Scientist: An aspartate in a loop of our target, a YopX protein domain-containing protein, faces arginines from the starting nanobody.

The target sequence is MSIDLTGKRVLRLTLSKKPFEVMVTGEKDFEHRKKGKWIESRLFDKKGNKRDYDLVLFFNGYGNDKPYFIVEYKGFEVYDKCVSLMSFYNGLTVDARIGDYIIQLGKILEIGNYDNRKHTSL

The starting nanobody is QLQLVETGGGLVKPGGSLRLSCVVSGFTSDSGVMAWVRQAPGKELEWVSSIFTDGDRTYYEDSVKGRFTISTDNAKNTLYLQMSSLKPEDTAVYYCARKLSRYSAEHYWGQGTQVTVSS

A model of the two together, with the target as the first chain:
């Protein structure tokens, strides 16, 4: 990891392979998380105020030397749209429900331990 | 609804350049991403490059970085791929692709344009 994260507020999340693939191409520029206590602890403080972040660090899986990327954090929204099933080029589907969280992303600043040439297909 | 038409393919020698165009017609209700995807003979589809319709965010597959440039001309509803320093391994049918919107399940594709890099 070459980017200096000192002093940055970083939201750390884990992705499975298919979401990771479509996010590093820009096709999916958000992260969907179902309503639940775990994600709410990351998005809200104990007083119920929204936490703020500068960046999101995504890992593909767990362990050492896993693929990762670092991307700008643009806040989150509570999903409120009628269209609930999203699809992406690699066969990923996302079933978003009213009340779920949509984390908004900006520019990707770094991708590591990943060769997107060999992992991308449509 | 959406229609995508690629042009600009052809035969070129290694080290040469080509500019691909993709003319888009139809309506979208949201900002979206457009992509160039290629398929070499007997190979799977391979993502090449993406751009958001606002033009600010661009993405490249590692083997084309520094050689290919993706861009848009919103006034002409046209997506471009400027290809330089072409190599035989770039030989493929190149497709322009787009989702109707960020949340749409529908993907739209052009019919493709052939690029051949050979001496």
């Amino acid at each position: 990891m070459s980017i200096d994260l000192t002093g940055k507020r970083v939201l750390r999340l884990t992705l499975s392979k298919k979401p990771f693939e479509v996010m590093v191409t820009g096709e999916k520029d958000f992260e969907h998380r179902k309503k639940g206590k775990w994600i709410e602890s990351r998005l809200f403080d104990k007083k119920g105020n929204k936490r703020d972040y500068d960046l999101v660090l995504f890992f593909n899986g767990y362990g050492n030397d896993k693929p990762y990327f670092i991307v700008e954090y643009k806040g989150f929204e509570v999903y409120d749209k009628c269209v609930s099933l999203m699809s992406f080029y690699n066969g990923l589907t996302v079933d978003a429900r009213i009340g779920d969280y949509i984390i908004q992303l900006g520019k990707i600043l770094e991708i590591g331990n990943y060769d997107n040439r060999k992992h991308t297909s449509l | 609804q959406l229609q995508l038409v690629e042009t600009g393919g052809g035969l070129v020698k290694p080290g040469g350049s080509l500019r691909l165009s993709c003319v888009v017609s139809g309506f979208t209700s949201d900002s979206g991403v457009m992509a160039w995807v290629r398929q070499a003979p007997g190979k799977e589809l391979e993502w090449v490059s993406s751009i958001f319709t606002d033009g600010d965010r661009t993405y490249y597959e590692d083997s084309v970085k520094g050689r290919f440039t993706i861009s848009t001309d919103n006034a002409k509803n046209t997506l471009y791929l400027q290809m330089s320093s072409l190599k035989p391994e770039d030989t493929a049918v190149y497709y322009c692709a787009r989702k109707l919107s960020r949340y749409s399940a529908e993907h739209y594709w052009g019919q493709g344009t052939q690029v051949t890099v050979s001496s």

With each chain numbered sequentially rather than by an antibody scheme, how do they meet?

Colleague: That aspartate is Asp29, and the binder's CDR loops gather around it and the target's Glu27, while the framework meets the target's C-terminal tail. All the structures and effects on binding here are computed predictions, not laboratory measurements.

Scientist: Take that nanobody as the parent sequence, replaced whenever a mutant outranks it. What does Phe52→His/Asp56→Ser in CDR2 do?

Colleague: It ranks higher and becomes the parent sequence. Phe52 lies against the target's Gly26 and Asp29, whereas His52 keeps only Asp29, and position 56 makes no lasting contact either way. The binder's Arg57 also gains packing and a hydrogen bond at the backbone of target Gly106. A polar ring may suit this acidic loop, but neither change is tested alone.

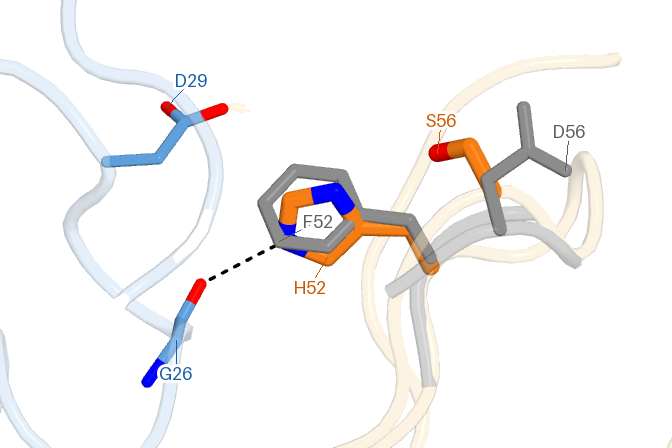
Phe52→His/Asp56→Ser near target Gly26 and Asp29, with old side chains gray, new ones orange and target residues blue. Only one of the repeated predictions is pictured each time, with dashes for its possible hydrogen bonds; a bond that most other predictions lack is treated as absent in the text.

Scientist: What about Arg102→Met/Tyr103→Trp/Ser104→Gln in CDR3?

Colleague: Predicted binding is much weaker. In the parent sequence, Arg102 forms a salt bridge with target Asp29 and a hydrogen bond with target Gln104. Tyr103 rests on the target's Phe30 and Met86, and Ser104 grazes its Ser87. The mutant cannot be placed reliably, so its contacts are unknown.

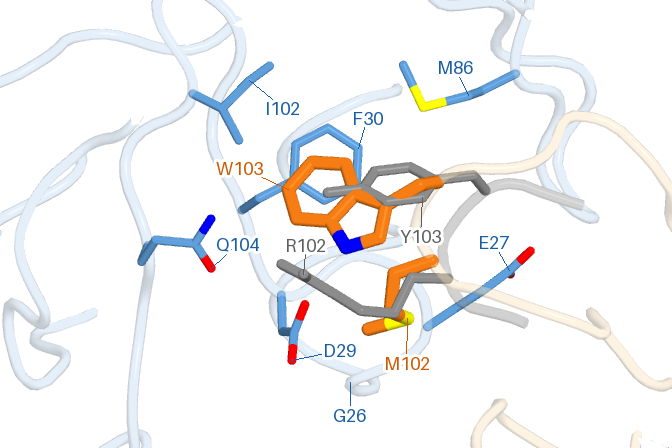
Tyr103→Trp and Arg102→Met with target residues including Asp29, Phe30, Met86 and Gln104.

Scientist: And Tyr59→His in CDR2?

Colleague: That ranks lower. Tyr59 covers the target's Thr25, Gly26 and Ile108, and with histidine no dependable arrangement emerges. The smaller, more polar ring probably covers that patch less well.

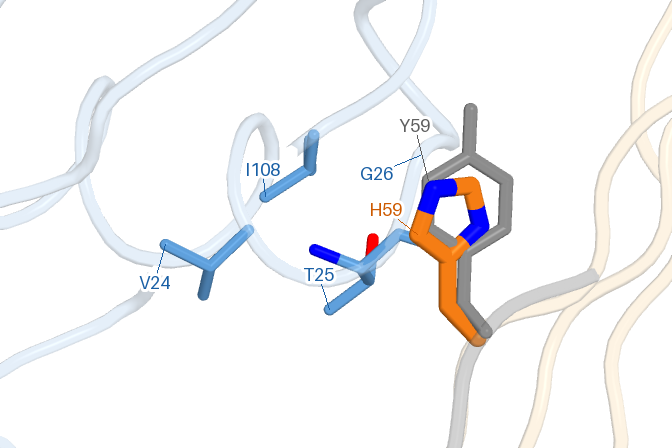
Tyr59→His beside target Val24, Thr25, Gly26 and Ile108.

Scientist: How does Val33→Pro/Arg57→Tyr/Lys99→Arg fare, with a change in each CDR?

Colleague: The modelled interaction gets weaker. Tyr57 hydrogen-bonds to target Glu72, but gives up arginine's salt bridge to Asp29 and its bonds to the target backbone at Leu105 and Gly106. Positions 33 and 99 both lose touch with target Glu27, as does the binder's His107. Losing partners for these acidic residues may be the cost, though no single change can be blamed.

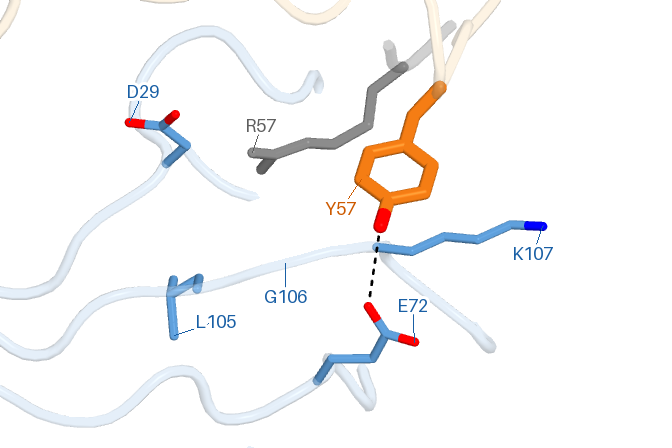
Arg57→Tyr among target Asp29, Glu72, Leu105, Gly106 and Lys107.

Scientist: What happens with Arg102→Thr alone?

Colleague: It ranks far lower, and how it would sit on the target is uncertain. Threonine is short and neutral, so it cannot replace the salt bridge to target Asp29 and is unlikely to reach target Gln104. That suggests this arginine anchors CDR3.

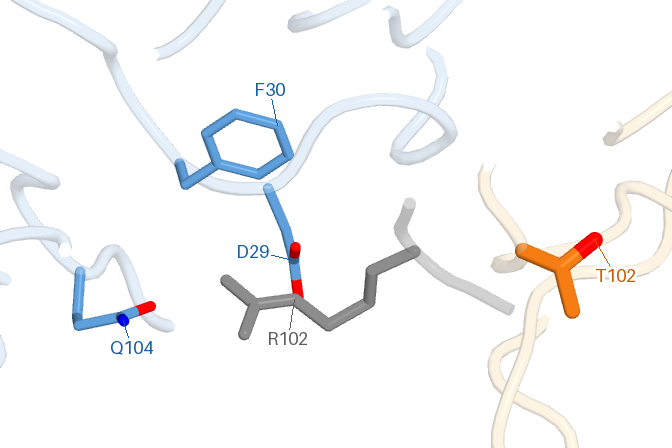
Arg102→Thr laid onto the parent sequence's pose, with target Asp29, Phe30 and Gln104.

Scientist: And Val33→Leu/Ser56→Asp/Ala97→Gly?

Colleague: Predicted binding is stronger, and all three changes carry forward. Leu33 in CDR1 keeps valine's contacts with target Gly26 and Glu27, the restored Asp56 meets target Lys107, and position 97 in CDR3 stays off the interface. The binder's Arg102 now also leans on target Phe30, and Tyr103 pairs its backbone with that of target Ser87, although Arg57 and Lys99 each lose a hydrogen bond to the target backbone. CDR3 may settle better, but the credit cannot be divided.

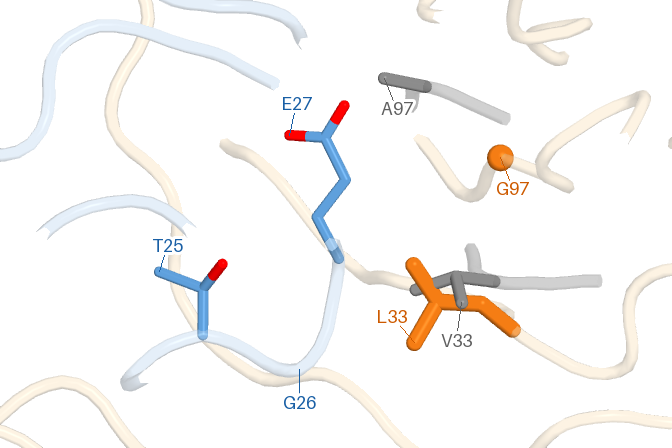
Val33→Leu and Ala97→Gly, with target Thr25, Gly26 and Glu27.

Scientist: What does Met34→Thr in CDR1 do?

Colleague: It ranks lower. Neither residue steadily touches the target, and target Leu122 merely shifts from the binder's Trp47 to its Leu45, so the contacts don't explain the result. This position usually points into a nanobody's core, where methionine may support the loop.

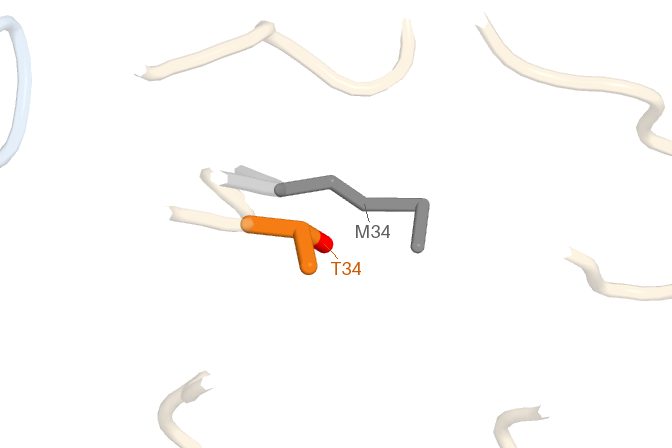
Met34→Thr, with no target residue close enough to draw.

Scientist: How about Lys99→Ser/Arg102→Trp/Tyr103→Arg in CDR3?

Colleague: The modelled interaction gets much weaker, with no trustworthy placement. The mutant removes the charges that pair with target Glu27 and Asp29, and puts a charge where tyrosine meets target Phe30 and Met86. Any of these could contribute.

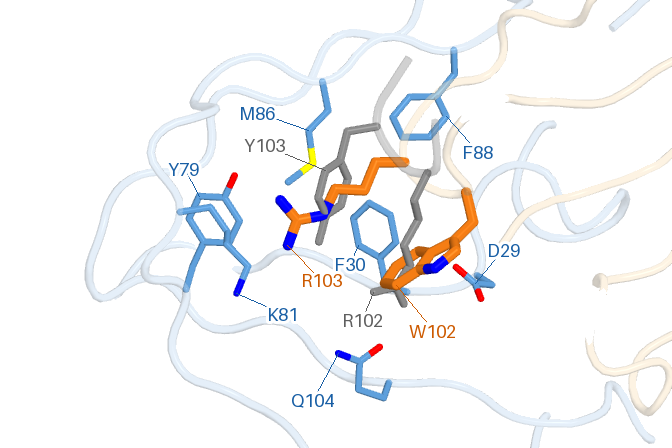
Arg102→Trp and Tyr103→Arg laid onto the parent sequence's pose, with target residues including Asp29, Phe30 and Met86.

Scientist: And Leu33→Val/Lys99→Arg?

Colleague: Predicted binding is weaker. Val33 touches the same target residues as leucine. Arg99 reaches target Phe88 and the backbone of Ser87, but lacks lysine's salt bridge to target Glu27. The binder's His52 and Tyr103 also lose their hydrogen bonds to the target backbone. Keeping the charge may not preserve the geometry, though the valine could matter too.

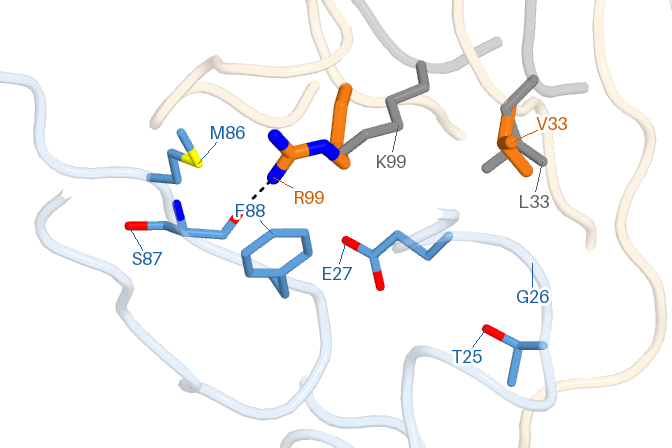
Lys99→Arg/Leu33→Val with target residues including Gly26, Glu27, Ser87 and Phe88.

Scientist: What about Tyr103→Lys by itself?

Colleague: It ranks far lower, and the complex has no reliable geometry. The target's Phe30 and Met86 offer a hydrophobic surface, which a flat ring probably suits much better than a flexible, charged chain.

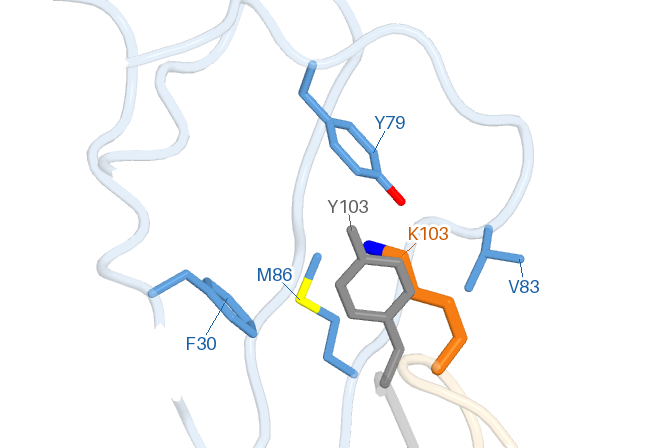
Tyr103→Lys laid onto the parent sequence's pose, with target Phe30, Tyr79, Val83 and Met86.

Scientist: In CDR2, what does Asp56→Glu/Arg57→Ile do?

Colleague: The modelled interaction gets weaker. Glu56 loses aspartate's contact with target Lys107. Ile57 still touches target Gly106, but its hydrocarbon side chain can neither pair with Asp29 nor hydrogen-bond to the backbone of Leu105. Those polar losses are a plausible cause, although the changes come together.

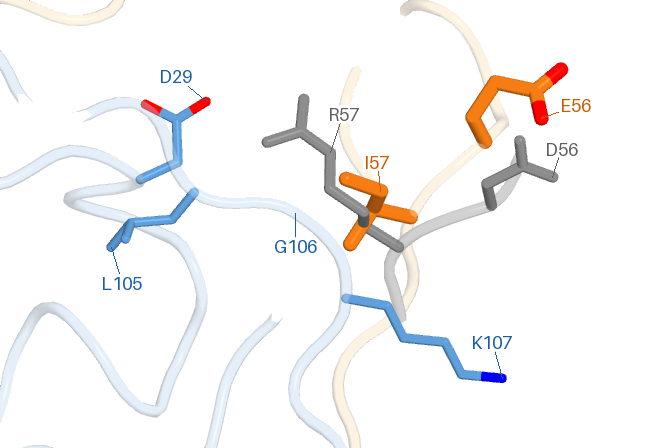
Arg57→Ile/Asp56→Glu beside target Asp29, Leu105, Gly106 and Lys107.

Scientist: And His107→Ala in CDR3?

Colleague: This mutant ranks higher and becomes the parent sequence. His107 rests against target Leu122, which alanine only brushes. That leucine now meets the binder's Lys99 and leaves its Trp47, so the smaller side chain may give the target's tail room to settle.

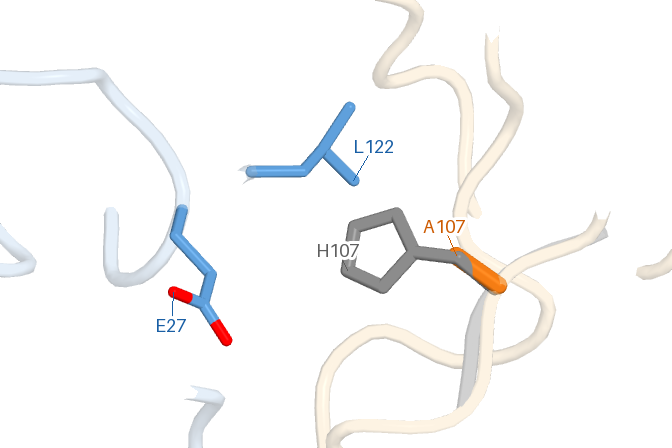
His107→Ala with target Glu27 and Leu122.

Scientist: What about the neighboring Glu106→Asp?

Colleague: Predicted binding is essentially unchanged, so the parent sequence stays. Neither acid holds a contact with the target. The binder's Lys99 loses its packing against target Leu122, which suggests that this contact alone counts for little.

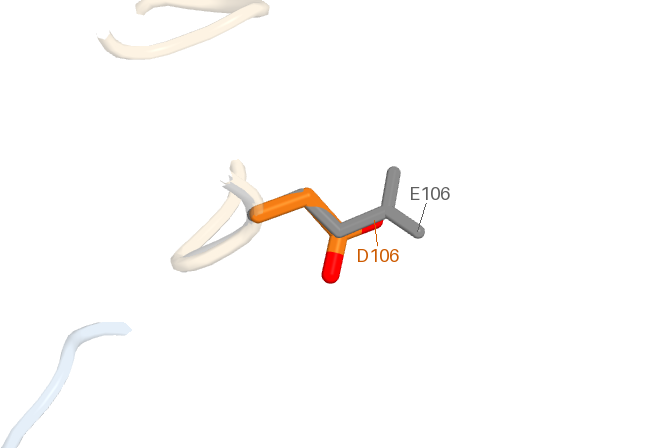
Glu106→Asp, with no target residue near enough to show.

Scientist: How does Arg102→Gln/Ser104→Pro compare?

Colleague: It ranks far lower and cannot be positioned with confidence. Glutamine can hydrogen-bond but has no charge for target Asp29, consistent with the other Arg102 replacements. Proline might also distort the loop near target Ser87.

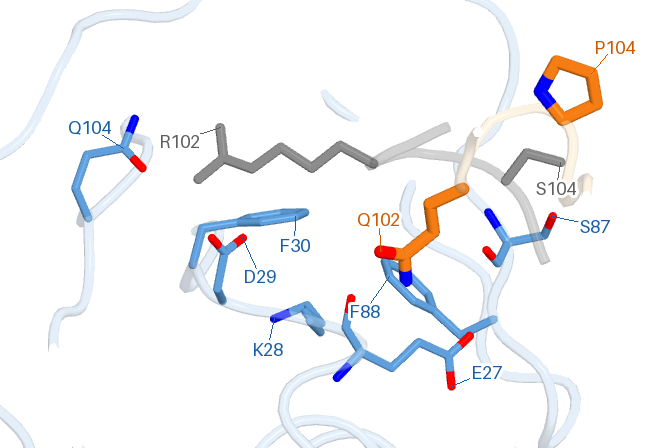
Arg102→Gln/Ser104→Pro laid onto the parent sequence's pose, with target residues including Asp29, Phe30, Ser87 and Gln104.

Scientist: And His52→Asn in CDR2?

Colleague: Predicted binding is weaker. His52 hydrogen-bonds to the backbone of target Gly26 and lies against Asp29, while asparagine keeps neither contact. Polarity alone seems insufficient without the ring's reach.

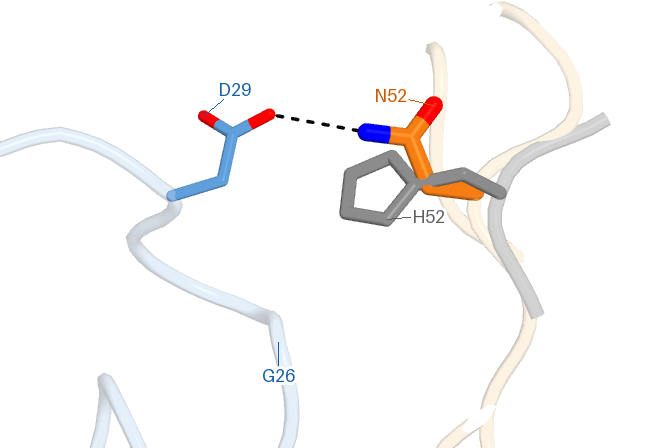
His52→Asn near target Gly26 and Asp29.

Scientist: What does Tyr103→Ile do?

Colleague: It ranks lower. Ile103 keeps the backbone pairing with target Ser87 and the contact with Met86, but misses target Phe30. The drop is smaller than with lysine, suggesting that a hydrophobic side chain does part of the ring's job.

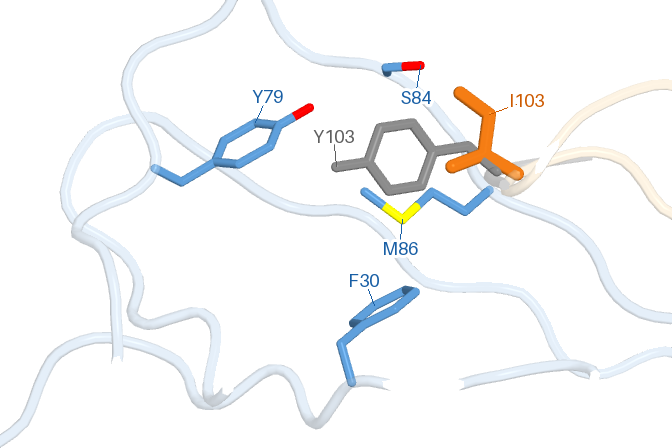
Tyr103→Ile with target Phe30, Tyr79, Ser84 and Met86.

Scientist: And His52→Arg/Gly97→Ala/Ala107→Asp?

Colleague: The modelled interaction gets much weaker. That is despite Arg52 gaining a salt bridge with target Asp29 and a hydrogen bond to the backbone of Glu27. Ala97 and Asp107 both skim target Leu122, and the binder's framework Trp109 loses its contact with that leucine. Added bulk and charge may disturb the tail, but the arginine cannot be cleared either.

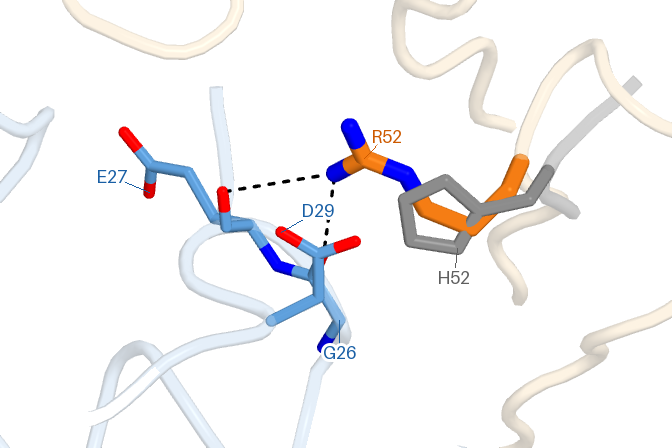
His52→Arg beside target Gly26, Glu27 and Asp29.

Scientist: Which sequence ranks highest overall?

Colleague: The one carrying Val33→Leu/Phe52→His/Ala97→Gly/His107→Ala, with position 56 back at its starting aspartate. It ranks far higher than the start, and its interface is predicted with confidence.

Its sequence is QLQLVETGGGLVKPGGSLRLSCVVSGFTSDSGLMAWVRQAPGKELEWVSSIHTDGDRTYYEDSVKGRFTISTDNAKNTLYLQMSSLKPEDTAVYYCGRKLSRYSAEAYWGQGTQVTVSS

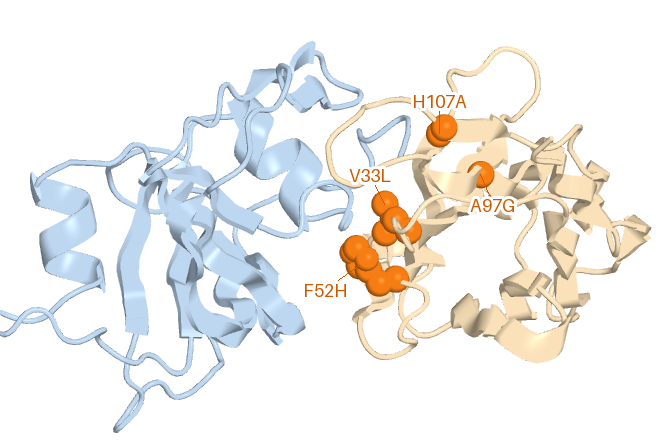
The whole final complex, with the target pale blue, the binder pale orange and side chains that differ from the start as orange spheres.

Scientist: So what does this target want from a binder?

Colleague: The predictions favor positive charges facing its acidic loop: the binder's Arg102 above all, and probably Arg57, at target Asp29, with Lys99 at target Glu27. They also favor rings, with Tyr103 on target Phe30 and Met86, Tyr59 on target Thr25, Gly26 and Ile108, and His52 at the backbone of target Gly26. Around target Leu122, the best design has a small Ala107, alongside Leu33, Gly97 and Trp109, whose separate contributions are untested. The predictions argue against removing the charge at binder position 102, putting one at 103, shrinking those rings, or swapping Met34 for threonine even though it makes no steady contact with the target.